# Sequential substitution of a two-helix minibinder against an Mov34/MPN/PAD-1 family protein

## Target, site and starting design

The target was an Mov34/MPN/PAD-1 family protein from Flavobacteriales, possibly one domain of a longer chain. Families of this type include zinc-dependent proteases that remove ubiquitin. The structures and the binding outcomes below were all computed from modelled interfaces; none was measured.

Target sequence: MILINKHKNLYIEFSEELLLKIQNHVVKHYPKEFGGLLIGKYSDDLKSLILTDILIPEEYTNHRTLFTRGTKGIQQKLIKMFKLTEKLYYVGEWHSHPNVSSQYSRTDLNAMKEIAKSESIRINNPVLLIVSIDNEKILDYTFYLYDNEKLIEYE

The site combined a nonpolar floor with a charged rim. Leu37, Leu55, Leu78, Ile79, Phe82, Tyr90, Ile115 and Ile121 offered greasy or aromatic surface, while Glu33, Glu93, Asp108 and Glu114 supplied negative charge, and Lys83 and Arg122 positive charge. The binder was a 67-residue minibinder that met this site with two helices.

Starting design: MSEPPLDEEEFERFAAELQEKNERAKAAIERDESLSGDERRRKSILADAEYVVAFGEIFERYRAGQQ

Predicted structure:
Amino acid sequence: MILINKHKNLYIEFSEELLLKIQNHVVKHYPKEFGGLLIGKYSDDLKSLILTDILIPEEYTNHRTLFTRGTKGIQQKLIKMFKLTEKLYYVGEWHSHPNVSSQYSRTDLNAMKEIAKSESIRINNPVLLIVSIDNEKILDYTFYLYDNEKLIEYE
Amino acid sequence: MSEPPLDEEEFERFAAELQEKNERAKAAIERDESLSGDERRRKSILADAEYVVAFGEIFERYRAGQQ
């Protein structure tokens, strides 16, 4: 599946399998918001972003321990991912909106601004995926490109 | 490449340091009683993003060392 951000003339490519993987996770946490990181690679001309996987804090099985169980499981997953595919990058974040639209909030915009300002991340145009869900499935989804304090929709 | 390659021992050491840094950042978020649930989630995502970016960088240096 391919969408375009006409503002920057950039493409994003993702599979139905990726969306089904996201759906399986977000439905399990309904009605709570759930999210994680987007992983992908860029085409040689840097005009296309190919989403290859998501990073999910699945070792966070309890909200009290979410912040203390750390990254040990993440590190194992990262090693497997990077071994299989060269030049994989963190490219943005995703999260669910239970019972509401896939429109971003001011809080979502401010979070993406912090990511874009991070001197250690050094990504000017991180991507945001919002999925609108009910208790069974994704109802709608929107990809946004962060650019210069704005979130601009892929269509 | 702009960074020197890493051998396996160097990569494992750097990976452990990144993990410890991430664990400290998350522990600090947990201890901060002034944060709302949304703020904790947002700060945790940022910390994980910073960790994943840094990990990707050292893995590329390690891959270069396997040549």

This design was the first incumbent. Each mutant was built on the incumbent of its time and compared with it.

## 1. L46I/E60A

Both substitutions lay in helix 2. Leu46 rested against the target's Glu114 and Ile115, whereas Glu60 only grazed Lys87. Predicted affinity was essentially unchanged, and the incumbent stood. Ile46 kept both neighbours and Ala60 touched nothing steadily. Leucine and isoleucine are similar in size and polarity, which probably explains the tolerance at position 46.

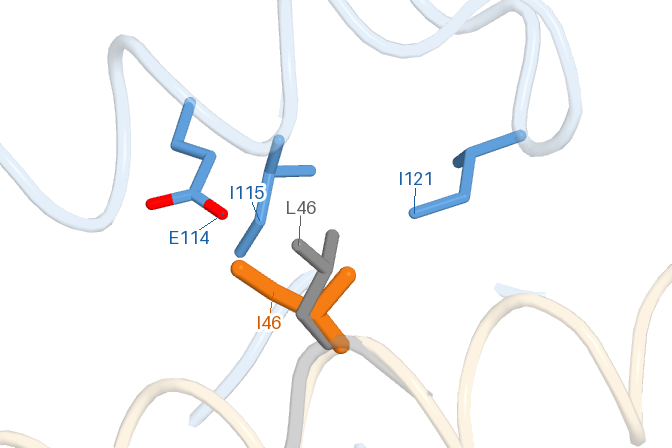
L46I beside target Glu114, Ile115 and Ile121, with the old side chain gray, the new one orange and target residues blue. These views use one predicted model apiece and draw its polar contacts as dashes; some don't hold up in repeat predictions, and the text doesn't count them.

## 2. R41N/A49V/R63D

Three helix 2 residues changed. Arg41 formed a salt bridge with target Glu33 and lay on His95, Ala49 sat on Tyr90, and Arg63 hydrogen-bonded to the backbone of Phe82 beside Glu86. The mutant was predicted to weaken binding and was not carried forward. Asn41 lost its contacts, Val49 reached Tyr90 and Ile121, and Asp63 moved to Lys83 as the pose shifted. Loss of the positive charge facing Glu33 may have contributed, but the three effects could not be separated.

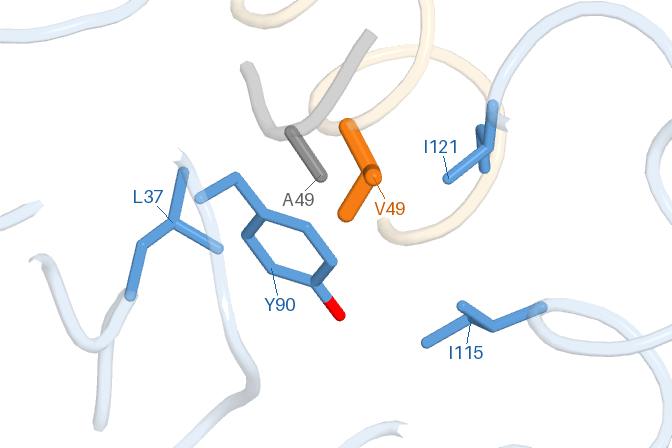
A49V with target Leu37, Tyr90, Ile115 and Ile121.

## 3. E30H/R63H

Glu30, in helix 1, had slight contact with target Arg64; Arg63 made the Phe82 backbone bond and touched Glu86. The change was predicted to leave affinity about level, so the incumbent was retained. Neither histidine held a steady target contact, while Gln19 gained one with Gln75. The bond from Arg63 therefore seemed dispensable in this setting.

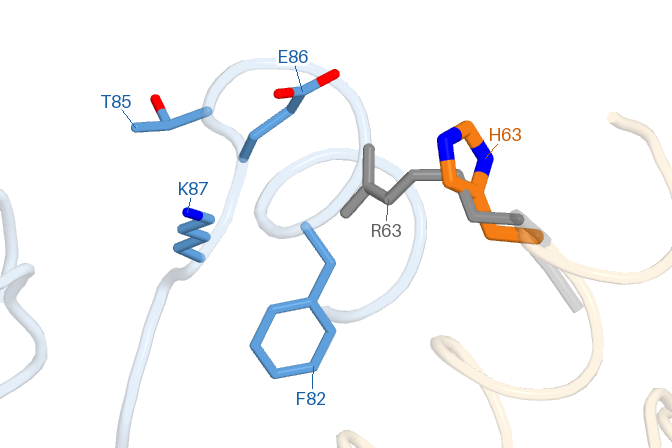
R63H with target Phe82, Thr85, Glu86 and Lys87.

## 4. E30D/A49K

Glu30 again grazed Arg64, and Ala49 sat on Tyr90 in the middle of helix 2. Predicted affinity was far lower, and the incumbent remained in place. The model gave no trustworthy placement for the mutant, so its contacts could not be read. A long, charged lysine probably suited the nonpolar surroundings of position 49 poorly, although E30D was changed alongside it.

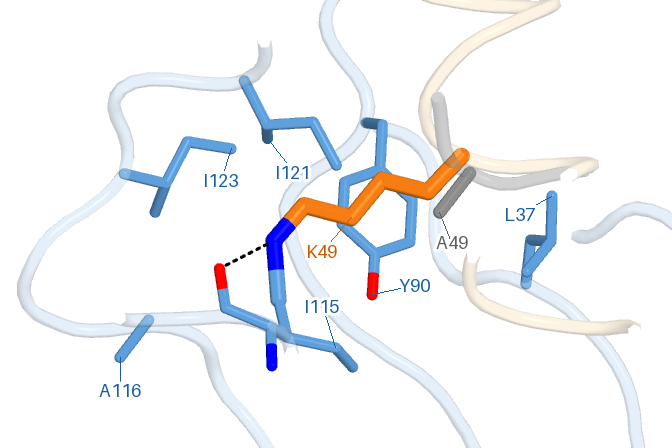
A49K with target Leu37, Tyr90, Ile115, Ala116, Ile121 and Ile123.

## 5. E60Q

This single substitution removed the charge of Glu60, which had only brushed Lys87. It was expected to make no real difference to affinity, and the incumbent was kept. Gln60 made an equally slight contact with Glu86, and Phe11 gained one with Ile79. Position 60 probably lay too far out on the rim for its charge to matter much.

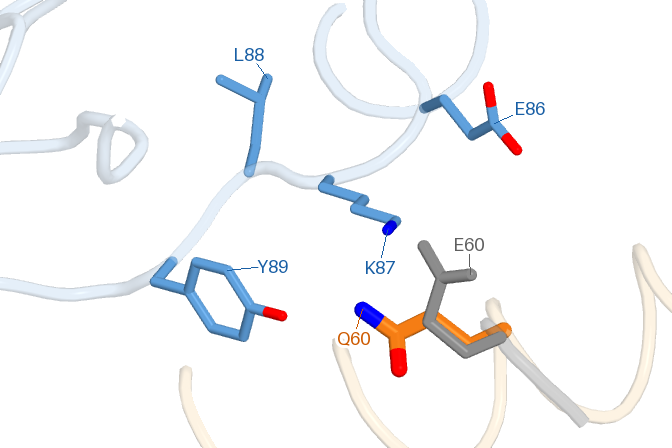
E60Q with target Glu86, Lys87, Leu88 and Tyr89.

## 6. I45V/R63L

Ile45 lay against target Glu93, and Arg63 held the backbone of Phe82. The mutant's predicted affinity matched that of the incumbent, which was not replaced. Val45 kept Glu93, while Leu63 scarcely met Phe82. The pose moved, and Arg42 gained a salt bridge with Glu33 and a hydrogen bond to His95; these gains may have offset the loss at position 63.

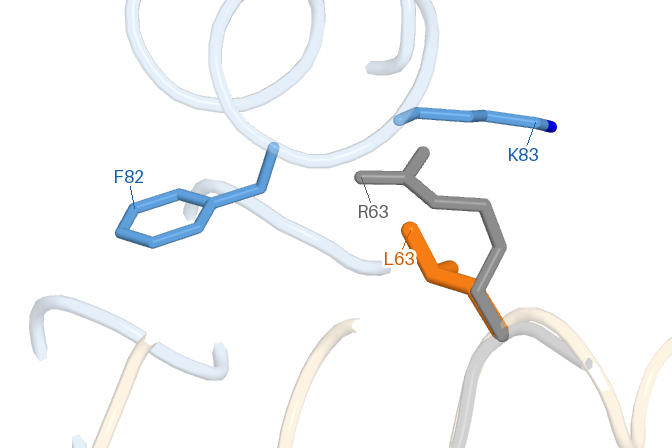
R63L with target Phe82 and Lys83, the earlier binder laid onto the new pose.

## 7. E23D/F55V

Glu23, in helix 1, had faint contact with Thr71. Phe55, in helix 2, covered Gln75, Leu78, Ile79 and Phe82. The pair was predicted to strengthen binding and became the incumbent. Asp23 grazed Arg69 and Thr71, Val55 kept only Leu78 and Phe82, and Phe11 gained Ile79. The contacts did not explain the gain, and neither substitution could be credited alone.

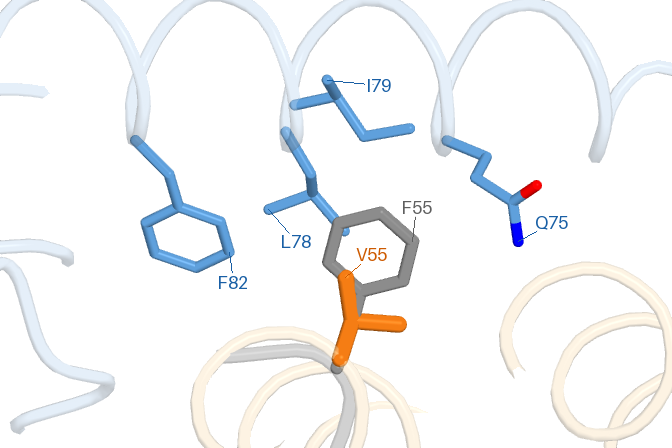
F55V with target Gln75, Leu78, Ile79 and Phe82.

## 8. D23Y/V52Y

Asp23 made its faint contacts with Arg69 and Thr71, while Val52, at the centre of helix 2, was set among Leu37, Leu55 and Leu78. The mutant was expected to reduce affinity, and the incumbent held. Tyr23 lay on Arg64, and Tyr52 reached more residues, including Ile39, Phe82 and Tyr90. The pose shifted, however, and the salt bridge between Arg42 and Glu114 was lost. Tyrosine was perhaps too bulky for position 52.

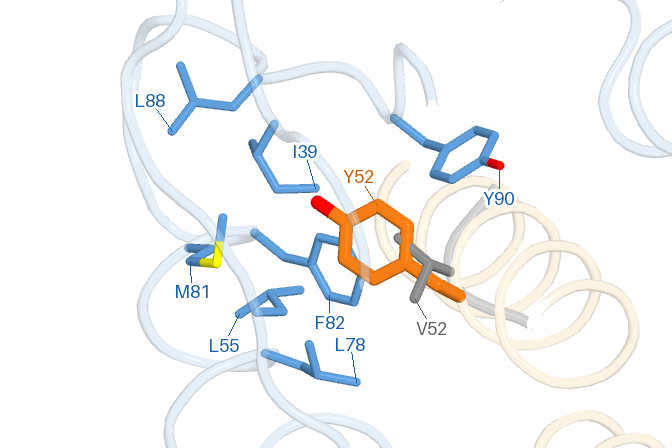
V52Y with target Ile39, Leu55, Leu78, Met81, Phe82, Leu88 and Tyr90.

## 9. V52Y

The central substitution was then made alone, again replacing a valine that touched Leu37, Leu55 and Leu78. Predicted affinity was lower, and the substitution was dropped. Tyr52 once more spread over many neighbours, but the binder shifted, Arg42 lost Glu114, and Asp38 came near the equally negative Glu33. This isolated the penalty: tyrosine was unfavourable here even without D23Y, consistent with a problem of size.

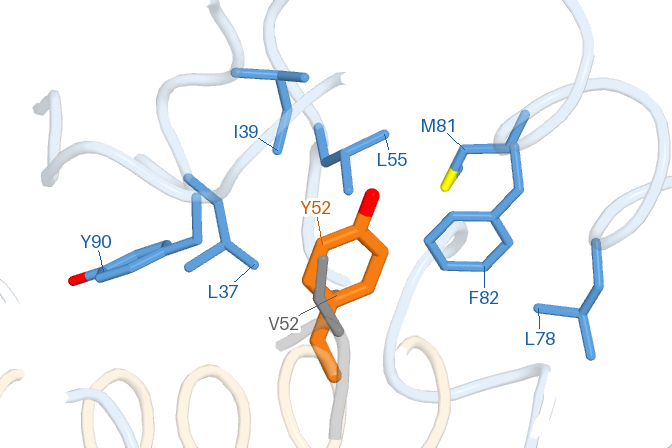
V52Y with target Leu37, Ile39, Leu55, Leu78, Met81, Phe82 and Tyr90.

## 10. V52Y/V55Y

Val52 had its three leucine contacts, and Val55 lay on Leu78 and Phe82. The double mutant was predicted to weaken binding, leaving the incumbent unchanged. Tyr52 touched Leu37, Ile39, Leu55 and Tyr90, while Tyr55 met Phe67 and Phe82. The pose shifted again, and Tyr51 lost its hydrogen bond to Gln75. Since V52Y was already unfavourable alone, the effect of V55Y remained unresolved.

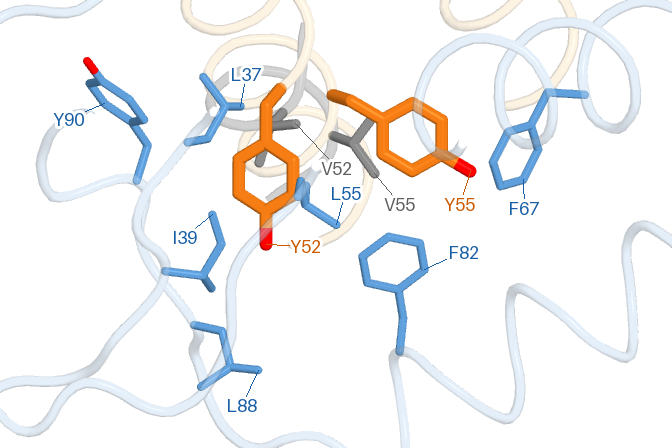
V52Y/V55Y with target Leu37, Ile39, Leu55, Phe67, Phe82, Leu88 and Tyr90.

## 11. Q19L/I45R/Y51H

Gln19, in helix 1, hydrogen-bonded to Thr71. In helix 2, Ile45 rested on Glu93, and Tyr51 bonded to Gln75 and covered Leu78. The triple mutant was expected to enhance affinity and became the incumbent. Leu19 lay on Thr71, Lys72 and Gln75; Arg45 formed a salt bridge with Glu93 and touched Gly35 and Leu37; His51 kept the Gln75 bond. The new pairing of opposite charges at position 45 was a plausible contributor, but the gain belonged to the set.

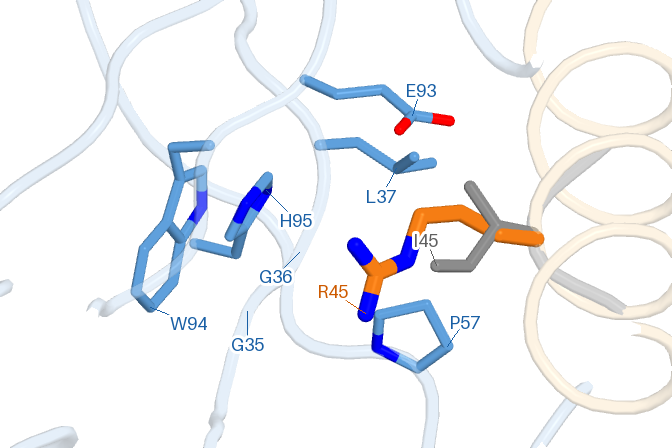
I45R with target Gly35, Gly36, Leu37, Pro57, Glu93, Trp94 and His95.

## 12. V55F

Val55 now touched Gln75, Leu78 and Phe82, and this substitution restored the original phenylalanine. Predicted affinity was higher, and the mutant became the incumbent. Phe55 added Ile79, while Asn22 and Asp48 gained Tyr60, although Arg42 lost Glu114. A larger aromatic side chain probably covered more of the nonpolar surface. The gain in mutant 7 thus need not have come from its valine.

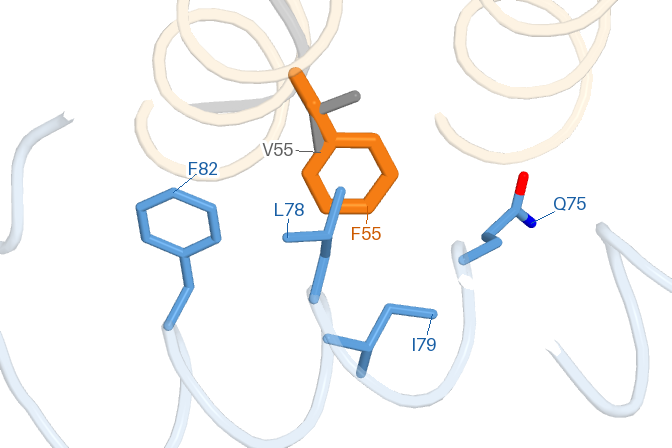
V55F with target Gln75, Leu78, Ile79 and Phe82.

## 13. D23E/R45I/H51Y

This mutant restored three starting residues. Asp23 had no steady contact, Arg45 held Glu93 by a salt bridge and touched Gly36, and His51 hydrogen-bonded to Tyr60. Predicted affinity fell greatly, and the incumbent stood. Glu23 met Thr71, Ile45 kept Glu93 without the salt bridge, and Tyr51 turned to Ile74, Leu78 and Gln75. Loss of the charge pairing at position 45 probably hurt, though the three reversals were not separated.

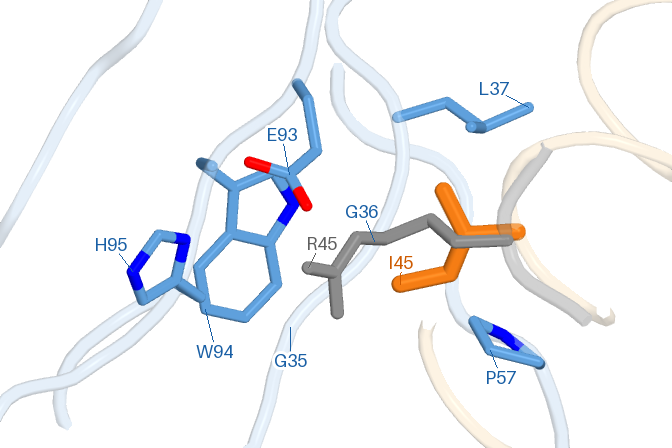
R45I with target Gly35, Gly36, Leu37, Pro57, Glu93, Trp94 and His95.

## 14. A15L/E30V

Both substitutions enlarged nonpolar character in helix 1. Ala15 grazed Gln75, and Glu30 had no steady contact. The mutant was predicted to weaken binding and was set aside. Leu15 lay on Gln75 and Ile79, and Val30 on Asn62, yet Phe11 lost Ile79, and Asn22 and Asp48 lost Tyr60. The added contacts evidently did not guarantee a better prediction, and the cause stayed open.

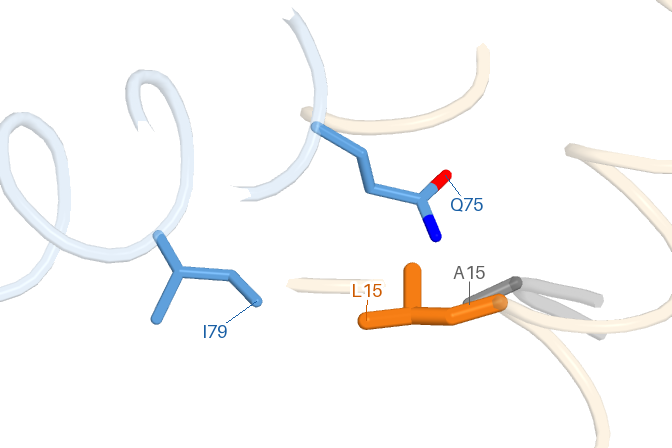
A15L with target Gln75 and Ile79.

## 15. D48N/A49S/F59L

In helix 2, Asp48 lay on Tyr60, Ala49 on Tyr90, and Phe59 across Ile79, Phe82 and Lys83. Predicted affinity was lower, and the incumbent was retained. Asn48 moved to Pro57, Ser49 kept Tyr90 and added a hydrogen bond to Glu93, and Leu59 lost Lys83. The smaller, non-aromatic leucine may have covered the site less well, but no single change could be blamed.

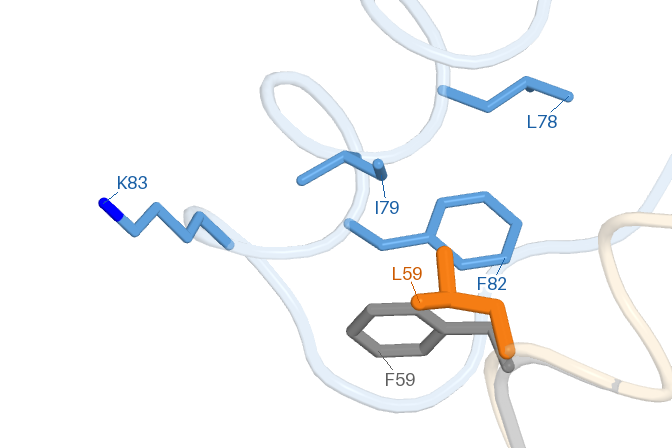
F59L with target Leu78, Ile79, Phe82 and Lys83.

## 16. V52A/Y62W

Val52 touched Leu37, Leu55 and Leu78, while Tyr62 had no steady target contact. The mutant was expected to reduce affinity, and the incumbent remained. Ala52 only skimmed Leu37, Leu55 and Tyr60, whereas Trp62 gained Lys83. Alanine was probably too small to fill the space valine had occupied, a reading that Y62W left uncertain.

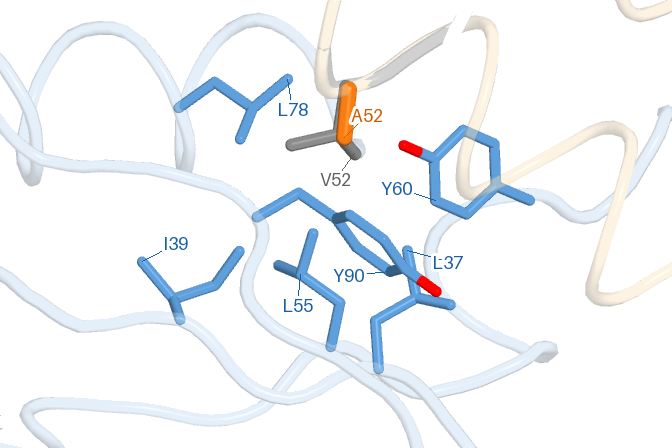
V52A with target Leu37, Ile39, Leu55, Tyr60, Leu78 and Tyr90.

## 17. A16G/D23E/F59L

Ala16 grazed Gln75, Asp23 had no steady contact, and Phe59 covered Ile79, Phe82 and Lys83. The mutant was predicted to weaken binding severely and was not adopted. Gly16 touched nothing, Glu23 skimmed Asn62 and Phe67, and Leu59 again lost Lys83. Glycine often loosens helices, which may have added to the penalty, but the contributions remained entangled.

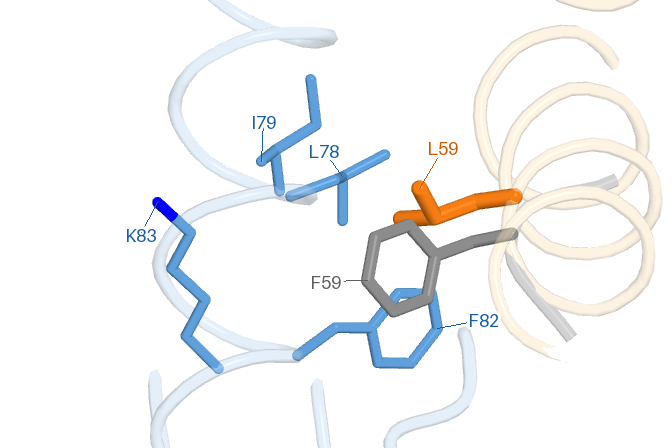
F59L, from the A16G/D23E/F59L mutant, with target Leu78, Ile79, Phe82 and Lys83.

## 18. H51I/V53M/R63V

All three residues lay in helix 2: His51 bonded to Tyr60, Val53 sat on Tyr90 and Ile121, and Arg63 held the Phe82 backbone and touched Glu86. Predicted affinity was far lower, so the incumbent was kept. Ile51 and Val63 lost steady contact, while Met53 kept its neighbours. The pose shifted. Replacing two polar side chains with nonpolar ones probably sacrificed their hydrogen bonds, although the shares were unknown.

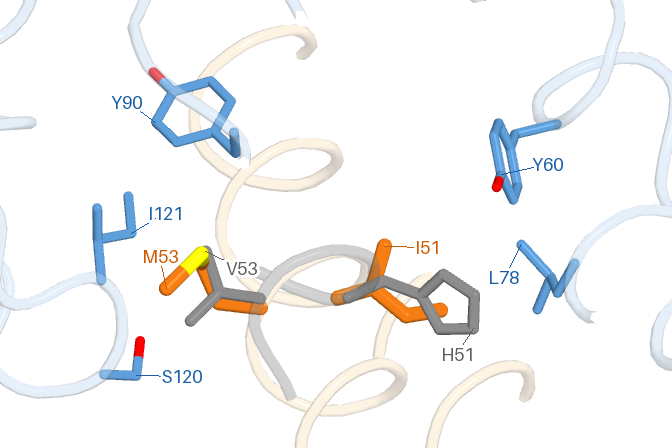
H51I/V53M with target Tyr60, Leu78, Tyr90, Ser120 and Ile121.

## The best design

The overall best was the mutant from section 12. It differed from the starting design by Q19L/E23D/I45R/Y51H, with Phe55 restored, and its predicted affinity was far higher than that of the start.

Final design: MSEPPLDEEEFERFAAELLEKNDRAKAAIERDESLSGDERRRKSRLADAEHVVAFGEIFERYRAGQQ

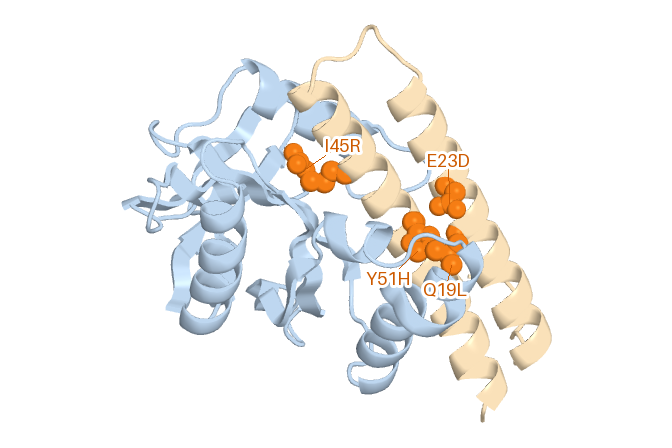
The whole final complex, with the target pale blue, the binder pale orange and side chains differing from the start as orange spheres.

## What this target wants from a binder

The predictions favored a second helix with a nonpolar face and a charged edge. At position 52, facing target Leu37, Leu55 and Leu78, they favored mid-sized valine: tyrosine was unfavourable alone, and alanine was unfavourable alongside Y62W. At position 55, phenylalanine suited Gln75, Leu78, Ile79 and Phe82 in the later background, although valine had appeared in an earlier improved pair. Phe59 was worth keeping, since both mutants with leucine there fared worse, but always in company.

Position 49, against Tyr90, was best left as a small alanine; valine, serine and especially lysine all appeared in weaker mutants, never alone. Position 46 accepted either leucine or isoleucine.

On the rim, arginine at position 45 was favored opposite Glu93, and histidine at position 51 near Gln75 and Tyr60, though the evidence for each came from combined substitutions. Arg42, paired with Glu33 and Asp108 in the final model, was never varied, so its value was untested. Arg63 tolerated histidine or leucine in the early background, and position 60 tolerated loss of charge.

The predictions advised against bulk at position 52, lysine at position 49 and trusting contact gains alone: several mutants gained neighbours yet were predicted to bind less well.